Designing a nanobody against a bacterial RidA family protein

A phenylalanine on a loop of this bacterial RidA family protein offers an aromatic ring to several binder side chains at once. No experimental measurements are involved here: structures and binding effects alike are computational predictions.

Target: MARQNISSGGRFEPVFGYSRAVRVGNQVFVSGTTARDPHLDGTDAYQQAKAVLDIINAVLAEAGSSPAAVVRTVTYVTDIGDAELVAKAHSEVFGDVLPAATMVEVSGLMDPRMKVEIEAHAVEE

Starting nanobody: QVQLQESGGGLVQAGGSLRLSCAASERLRYAGVFGWFRQGPGKEREFAAAILRIGGITYYADSVKGRFTISRDNDKNTVYLQMNSLKPDDTAVYYCAAMFNPFYGNEDDEDDYDYWGQGTQVTVSS

Structure prediction before any mutation:
Amino acid sequence: MARQNISSGGRFEPVFGYSRAVRVGNQVFVSGTTARDPHLDGTDAYQQAKAVLDIINAVLAEAGSSPAAVVRTVTYVTDIGDAELVAKAHSEVFGDVLPAATMVEVSGLMDPRMKVEIEAHAVEE
Amino acid sequence: QVQLQESGGGLVQAGGSLRLSCAASERLRYAGVFGWFRQGPGKEREFAAAILRIGGITYYADSVKGRFTISRDNDKNTVYLQMNSLKPDDTAVYYCAAMFNPFYGNEDDEDDYDYWGQGTQVTVSS
């Protein structure tokens, strides 16, 4: 079964044993993704989730997949009170796809400005 | 407001030493990489040294390797640059910088650093 490790170009990837995404046959696993500047300062969780999903969709395309193939998402928020904002962004992308989904609150993400992190798993037919 | 504050710059004779300090705010306590960059007169800002928070792995520009040592005191949230065997060409403003998420970044790419200090002047006289 063919395996493709997709890199974000970061020099520290081998230090941490990390890939942007991995494609194995008809499956794509996208690593946890957060917003980056300029989408961190003065943004709410909806705006950050939209930025996150834009990155995930670009990575899926690079892997030869698309949001239509996404079967699983896991969402991590720093404040569960943001759940509806994040769900709005999620629904705008996946409203016709309907992946199995989890949302949980965590005590923090890598940058204190980050409100949401999403990982995704796609299965191509 | 101020997330990184450099200190320890000054005037030093060629062959001398200086130790720069960079105090990081509590907001930056989990930043994945701290780096030092420098900008000499009429030059572009260039990479000097970096240290990863996890594992303490260090990186140096060829021009400073063997003379400069970067280190970190996690308890004080402070990063140091020990500069030995200083040369007039080391004259520059030295900037401390922090990168939160190293998974996407390179140590020597200033565009990957999220926060920057104001800089401290180092002048090496002949």

Numbering runs sequentially along each chain, without an antibody scheme. Swaps are always in the binder, and the residues they touch are the target's. Each variant is built on the running best, initially the starting nanobody, and compared with it.

Problem. In the binder's CDR3 loop, Phe100 rests on Asp111 and Pro112, while Asp114 lies near the like-charged Asp37. What does Phe100Tyr + Asp114Asn do?

Solution. The pair is predicted to be harmless, and the running best stands. Tyr100 adds contact with Met110 and Asn114 hydrogen-bonds to Asp37, without a net gain.

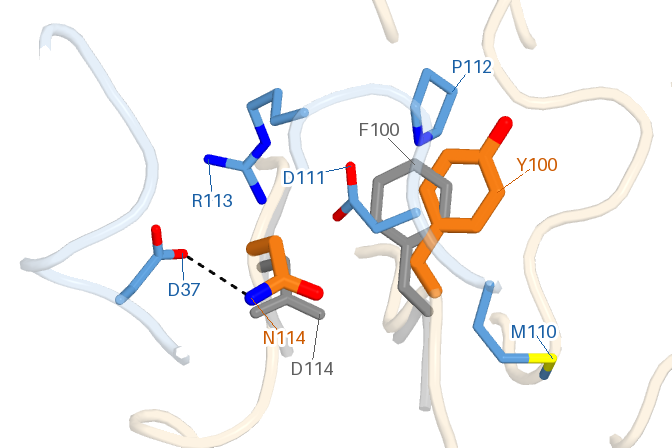
Phe100Tyr + Asp114Asn near Asp37 and Met110 through Arg113, with old side chains gray, new ones orange and target residues blue. Each close-up shows one of several predicted models, with close polar atoms joined by dashes; a bond that most other predictions lack is treated as absent in the text.

Problem. Leu52 in CDR2 touches Phe12 and Val15. Phe103 in CDR3 lies against Phe16 and Tyr18, its backbone hydrogen-bonded to Ser8. How does Leu52Trp + Phe103Thr fare?

Solution. The calculation disfavors it and finds no reliable binding arrangement. Tryptophan may crowd the site, or threonine may fill too little of it.

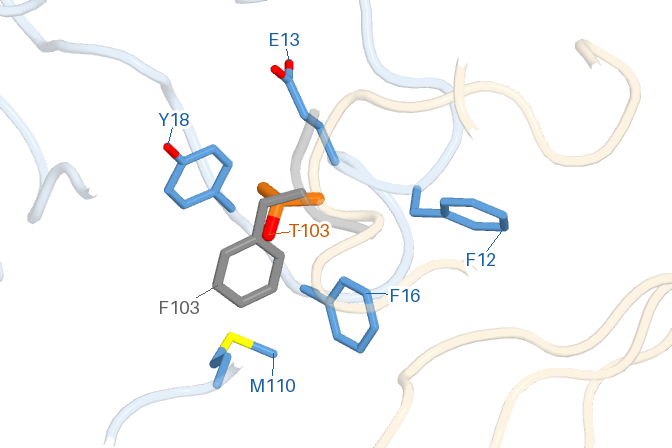
Phe103Thr overlaid on the earlier design's pose, near target Phe12, Phe16 and Tyr18.

Problem. Tyr104 hydrogen-bonds to Arg20 and leans on Arg36; Asp114 still neighbors Asp37. What about Tyr104Lys + Asp114Glu?

Solution. This is predicted to be damaging, and the binder's placement becomes uncertain. Lysine brings positive charge toward arginines and glutamate stays negative, so repulsion is plausible at either position.

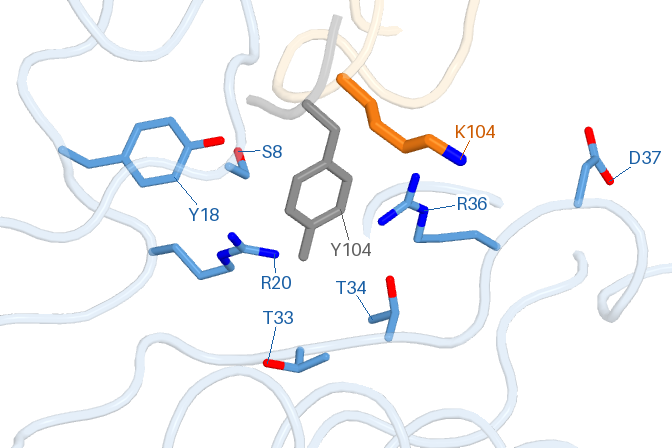
Tyr104Lys near target Tyr18, Arg20 and Arg36.

Problem. Asn101 in CDR3 touches Met110, and Asp114 remains beside Asp37. What follows from Asn101Asp + Asp114Ser?

Solution. Predicted to be advantageous, this variant becomes the running best. Asp101 touches Met110 and Met114, while Ser114 hydrogen-bonds to Asp37 and Arg113. Relieving repulsion may contribute, though the earlier variant with Asn114 did that without benefit.

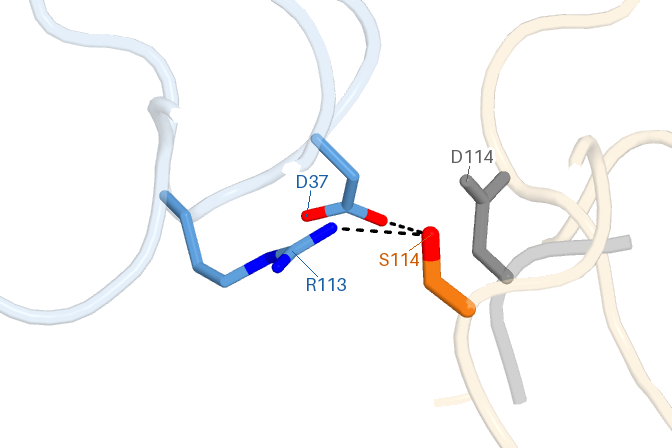
Asp114Ser beside target Asp37 and Arg113.

Problem. Phe103 sits against Phe16 and Tyr18. How does Phe103Arg alone compare?

Solution. It is favored by the calculation and carried forward. Arg103 leaves Phe16, keeps Tyr18, adds a backbone hydrogen bond there and forms a salt bridge with Glu117. Its long chain probably preserves some packing while delivering charge to that strand glutamate.

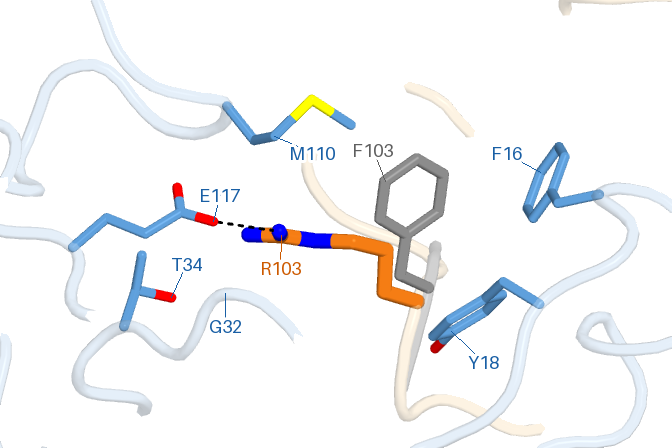
Phe103Arg among target Phe16, Tyr18 and Glu117.

Problem. Arg27 in CDR1 grazes Pro112, and Asp101 touches Met110 and Met114. What happens with Arg27Thr + Asp101Leu?

Solution. The pair is predicted to be severely damaging, with no dependable docked structure. Leucine might seem suited to methionines, but position 101 may need polarity; the loss of Arg27 could also matter.

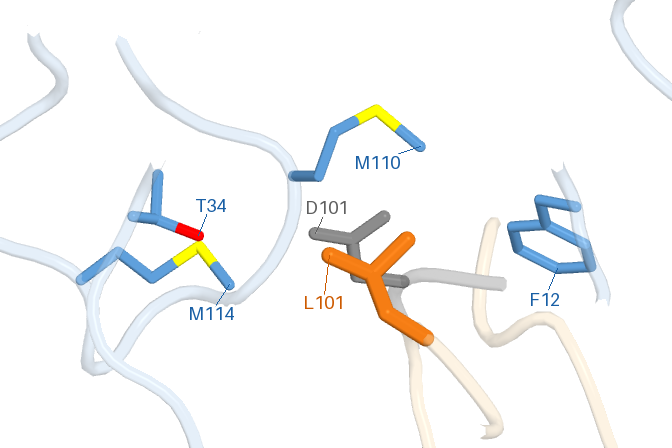
Asp101Leu near target Thr34, Met110 and Met114.

Problem. Leu52 now touches Phe12, Val15 and Phe16, while the binder's Asp112 has no consistent partner. What does Leu52Phe + Asp112Asn bring?

Solution. It is predicted to be harmful. Phe52 keeps only Phe12, and Asn112 finds no partner. The binder's Val33, Tyr59 and Met99 all lose Phe12, although its Arg103 gains that contact. The larger ring probably disturbs the hydrophobic cluster.

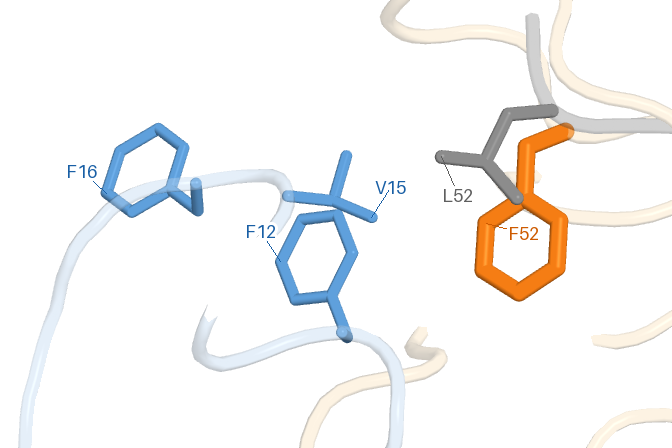
Leu52Phe beside target Phe12, Val15 and Phe16.

Problem. Phe100 covers Met110, Asp111 and Pro112. Tyr104 touches Arg20 and Arg36, hydrogen-bonding to Arg20 and the Gly32 backbone. What of Phe100His + Tyr104Asp?

Solution. The combination is predicted to be helpful and becomes the running best. His100 hydrogen-bonds to the Met110 backbone. Asp104 forms a salt bridge with Arg20 and hydrogen bonds to Ser8 and Tyr18. These gains plausibly outweigh its nearness to negative Glu13 and the binder's lost Arg103 backbone bond to Tyr18, though neither swap is isolated.

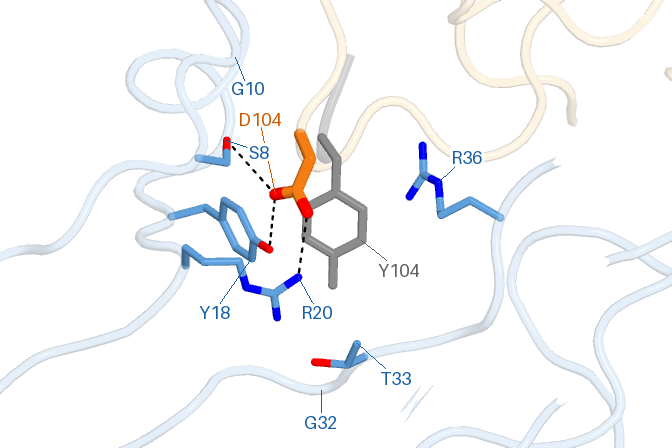
Tyr104Asp among target Ser8, Tyr18, Arg20 and Arg36.

Problem. Asp101 lies against Met110 and Met114, and Tyr115 in CDR3 hydrogen-bonds to Arg113. How does Asp101Asn + Tyr115Gln do?

Solution. It is strongly disfavored by the calculation. Asn101 keeps both methionines, but Gln115 has no steady partner. The binder also loses hydrogen bonds from Ser114 to Asp37 and Arg113, and from Asn106 to Gly9. Either those losses or the missing charge could be responsible.

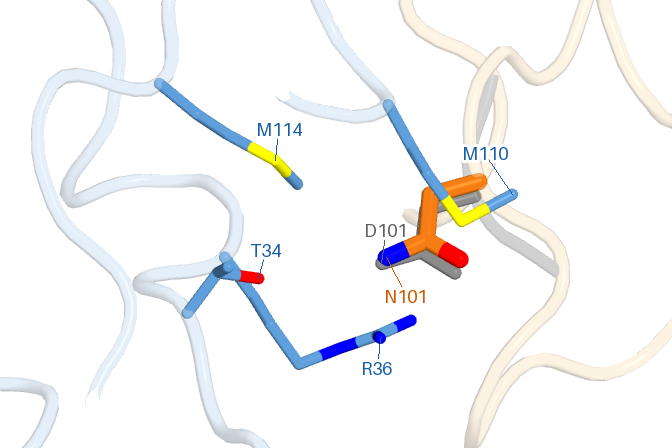
Asp101Asn near target Arg36, Met110 and Met114.

Problem. Gly105 shares a backbone hydrogen bond with Arg11, and Tyr115 bonds to Arg113. What comes of Gly105Ser + Tyr115Glu?

Solution. The pair is predicted to be advantageous and is carried forward. Ser105 keeps the backbone bond, touches Phe12 and hydrogen-bonds to Arg36, while the binder's Asp104 gains a backbone bond to Tyr18. Glu115 has no steady partner, and the same bonds vanish as in the preceding variant. They therefore look dispensable, casting suspicion on Asp101Asn there.

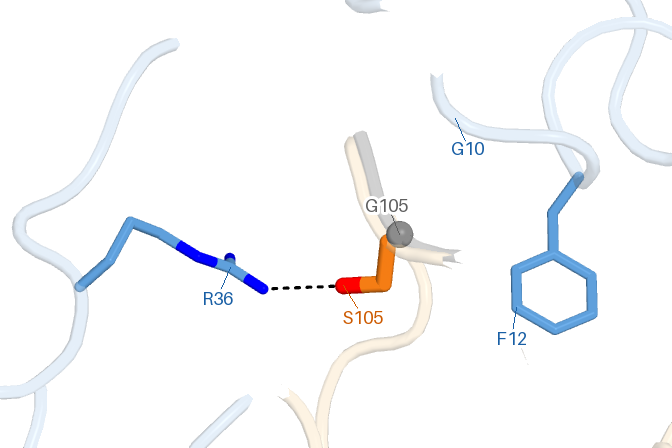
Gly105Ser beside target Gly10, Phe12 and Arg36.

Problem. Pro102 in CDR3 nestles against Phe12 and Phe16. What is the effect of Pro102Asp?

Solution. This single swap is predicted to be very harmful, leaving no trustworthy placement. A charge likely suits these aromatic rings poorly, and the loop loses proline's rigidity.

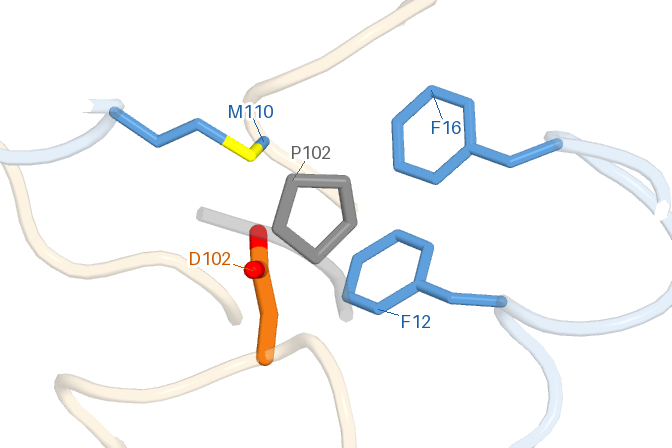
Pro102Asp near target Phe12, Phe16 and Met110.

Problem. Glu107 and Asp108 in CDR3 both form salt bridges with Arg11, and Glu107 touches Phe12. How does Glu107Tyr + Asp108Asn fare?

Solution. The calculation disfavors it. Tyr107 merely rests on Arg11, Asn108 disengages, and some binder packing on Phe12 and Tyr18 disappears. Losing the charge pairing is the likely cost.

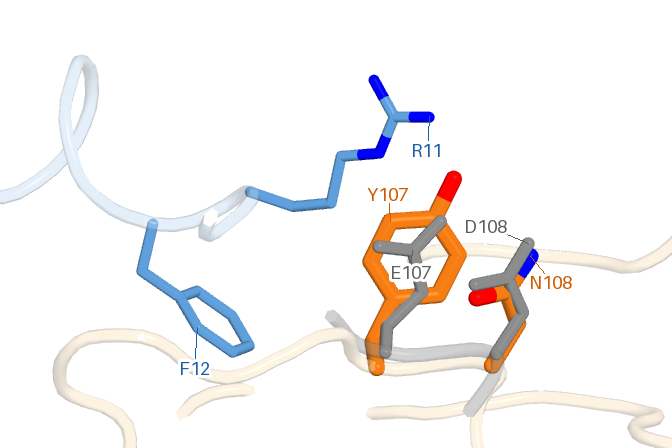
Glu107Tyr + Asp108Asn beside target Arg11 and Phe12.

Problem. In CDR2, Leu52 touches Phe12, Val15 and Phe16, and Tyr59 touches Phe12. What does Leu52Ile + Tyr59Leu do?

Solution. It is predicted to be damaging. Ile52 retains the same partners, but Leu59 only brushes Phe12. Reduced cover of that ring may explain it, though isoleucine's different branching could contribute.

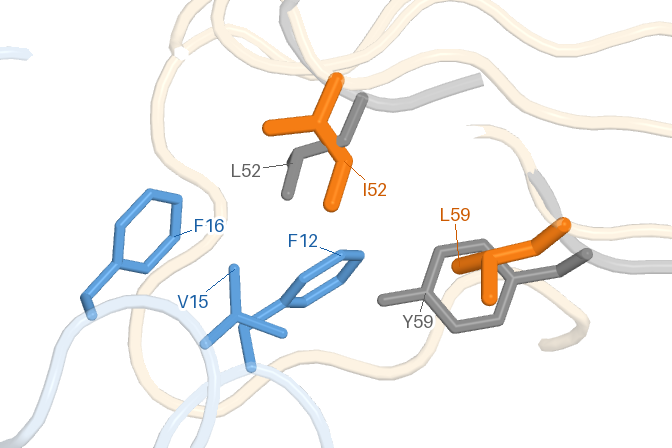
Leu52Ile + Tyr59Leu around target Phe12, Val15 and Phe16.

Problem. Ile57 in CDR2 touches Val15. Asp101, still against the methionines, now makes a salt bridge and a backbone hydrogen bond with Arg36. What about Ile57Pro + Asp101Tyr?

Solution. This variant is predicted to be highly damaging. Pro57 loses Val15, and Tyr101 keeps only Met110. Every replacement of Asp101 has fared badly, suggesting its charge matters, though each came with another swap.

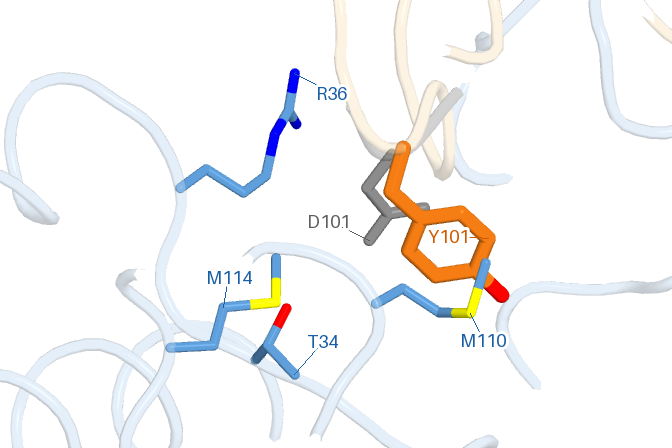
Asp101Tyr near target Arg36, Met110 and Met114.

Problem. Glu107 pairs with Arg11 and touches Phe12, while Ser114 skims Asp37, Asp111 and Arg113. What results from Glu107Thr + Ser114Trp?

Solution. The calculation heavily disfavors the pair. Thr107 trades the salt bridge for a hydrogen bond, Trp114 lies against Asp37, and the binder's Leu52 and Met99 lose Val15 and Phe12, respectively. Lost charge and added bulk may both shift the fit.

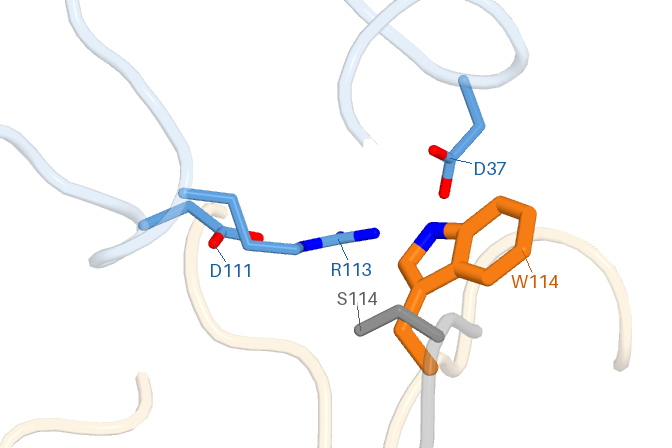
Ser114Trp near target Asp37, Asp111 and Arg113.

Problem. Pro102 touches Phe12 and Phe16, and Glu107 engages Arg11 and Phe12. How does Pro102Tyr + Glu107Asp compare?

Solution. It is predicted to be harmful. Both positions keep their partners and Tyr102 adds Met110, but the binder's Asp104 loses its backbone bond to Tyr18 and its Asn106 stops packing on Arg11. A change in loop shape may be the cause.

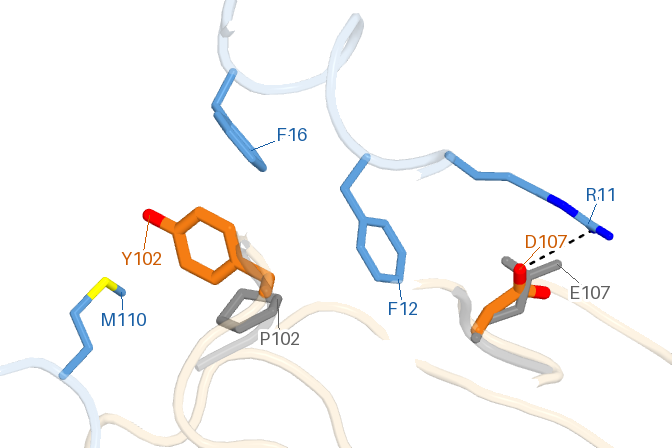
Pro102Tyr + Glu107Asp near target Arg11, Phe12, Phe16 and Met110.

The overall best carries Phe100His + Asn101Asp + Phe103Arg + Tyr104Asp + Gly105Ser + Asp114Ser + Tyr115Glu. The calculation favors it far above the start and models its interface confidently.

Final nanobody: QVQLQESGGGLVQAGGSLRLSCAASERLRYAGVFGWFRQGPGKEREFAAAILRIGGITYYADSVKGRFTISRDNDKNTVYLQMNSLKPDDTAVYYCAAMHDPRDSNEDDEDDYSEWGQGTQVTVSS

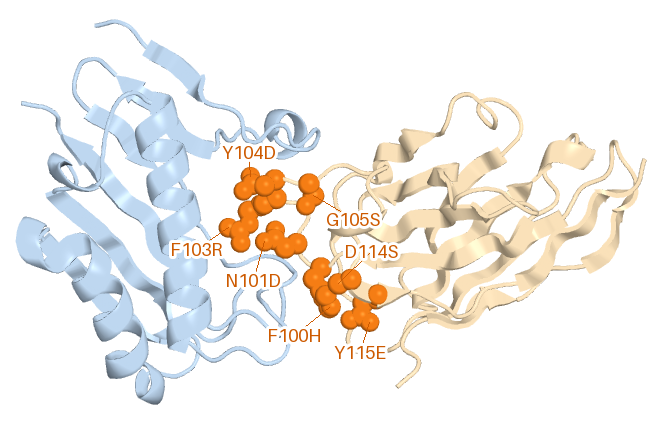
The final complex, with the target pale blue, the binder pale orange and side chains differing from the start as orange spheres.

What does this target want? The predictions favor a hydrophobic cradle for its Phe12, Val15 and Phe16, built from the binder's Val33, Leu52, Ile57, Tyr59, Met99 and Pro102. Around that, they favor matched charges in CDR3: Asp101 for target Arg36, Arg103 for Glu117, Asp104 for Arg20, and Glu107 and Asp108 for Arg11. Binder Ser105 offers a small hydrogen-bonding group to Arg36, and His100 a ring to Pro112.

Most of this evidence comes from paired swaps, but the predictions argue against aromatic bulk at binder positions 52 and 114, replacing Pro102, putting positive charge at 104, and neutralizing the acids that face the target's arginines.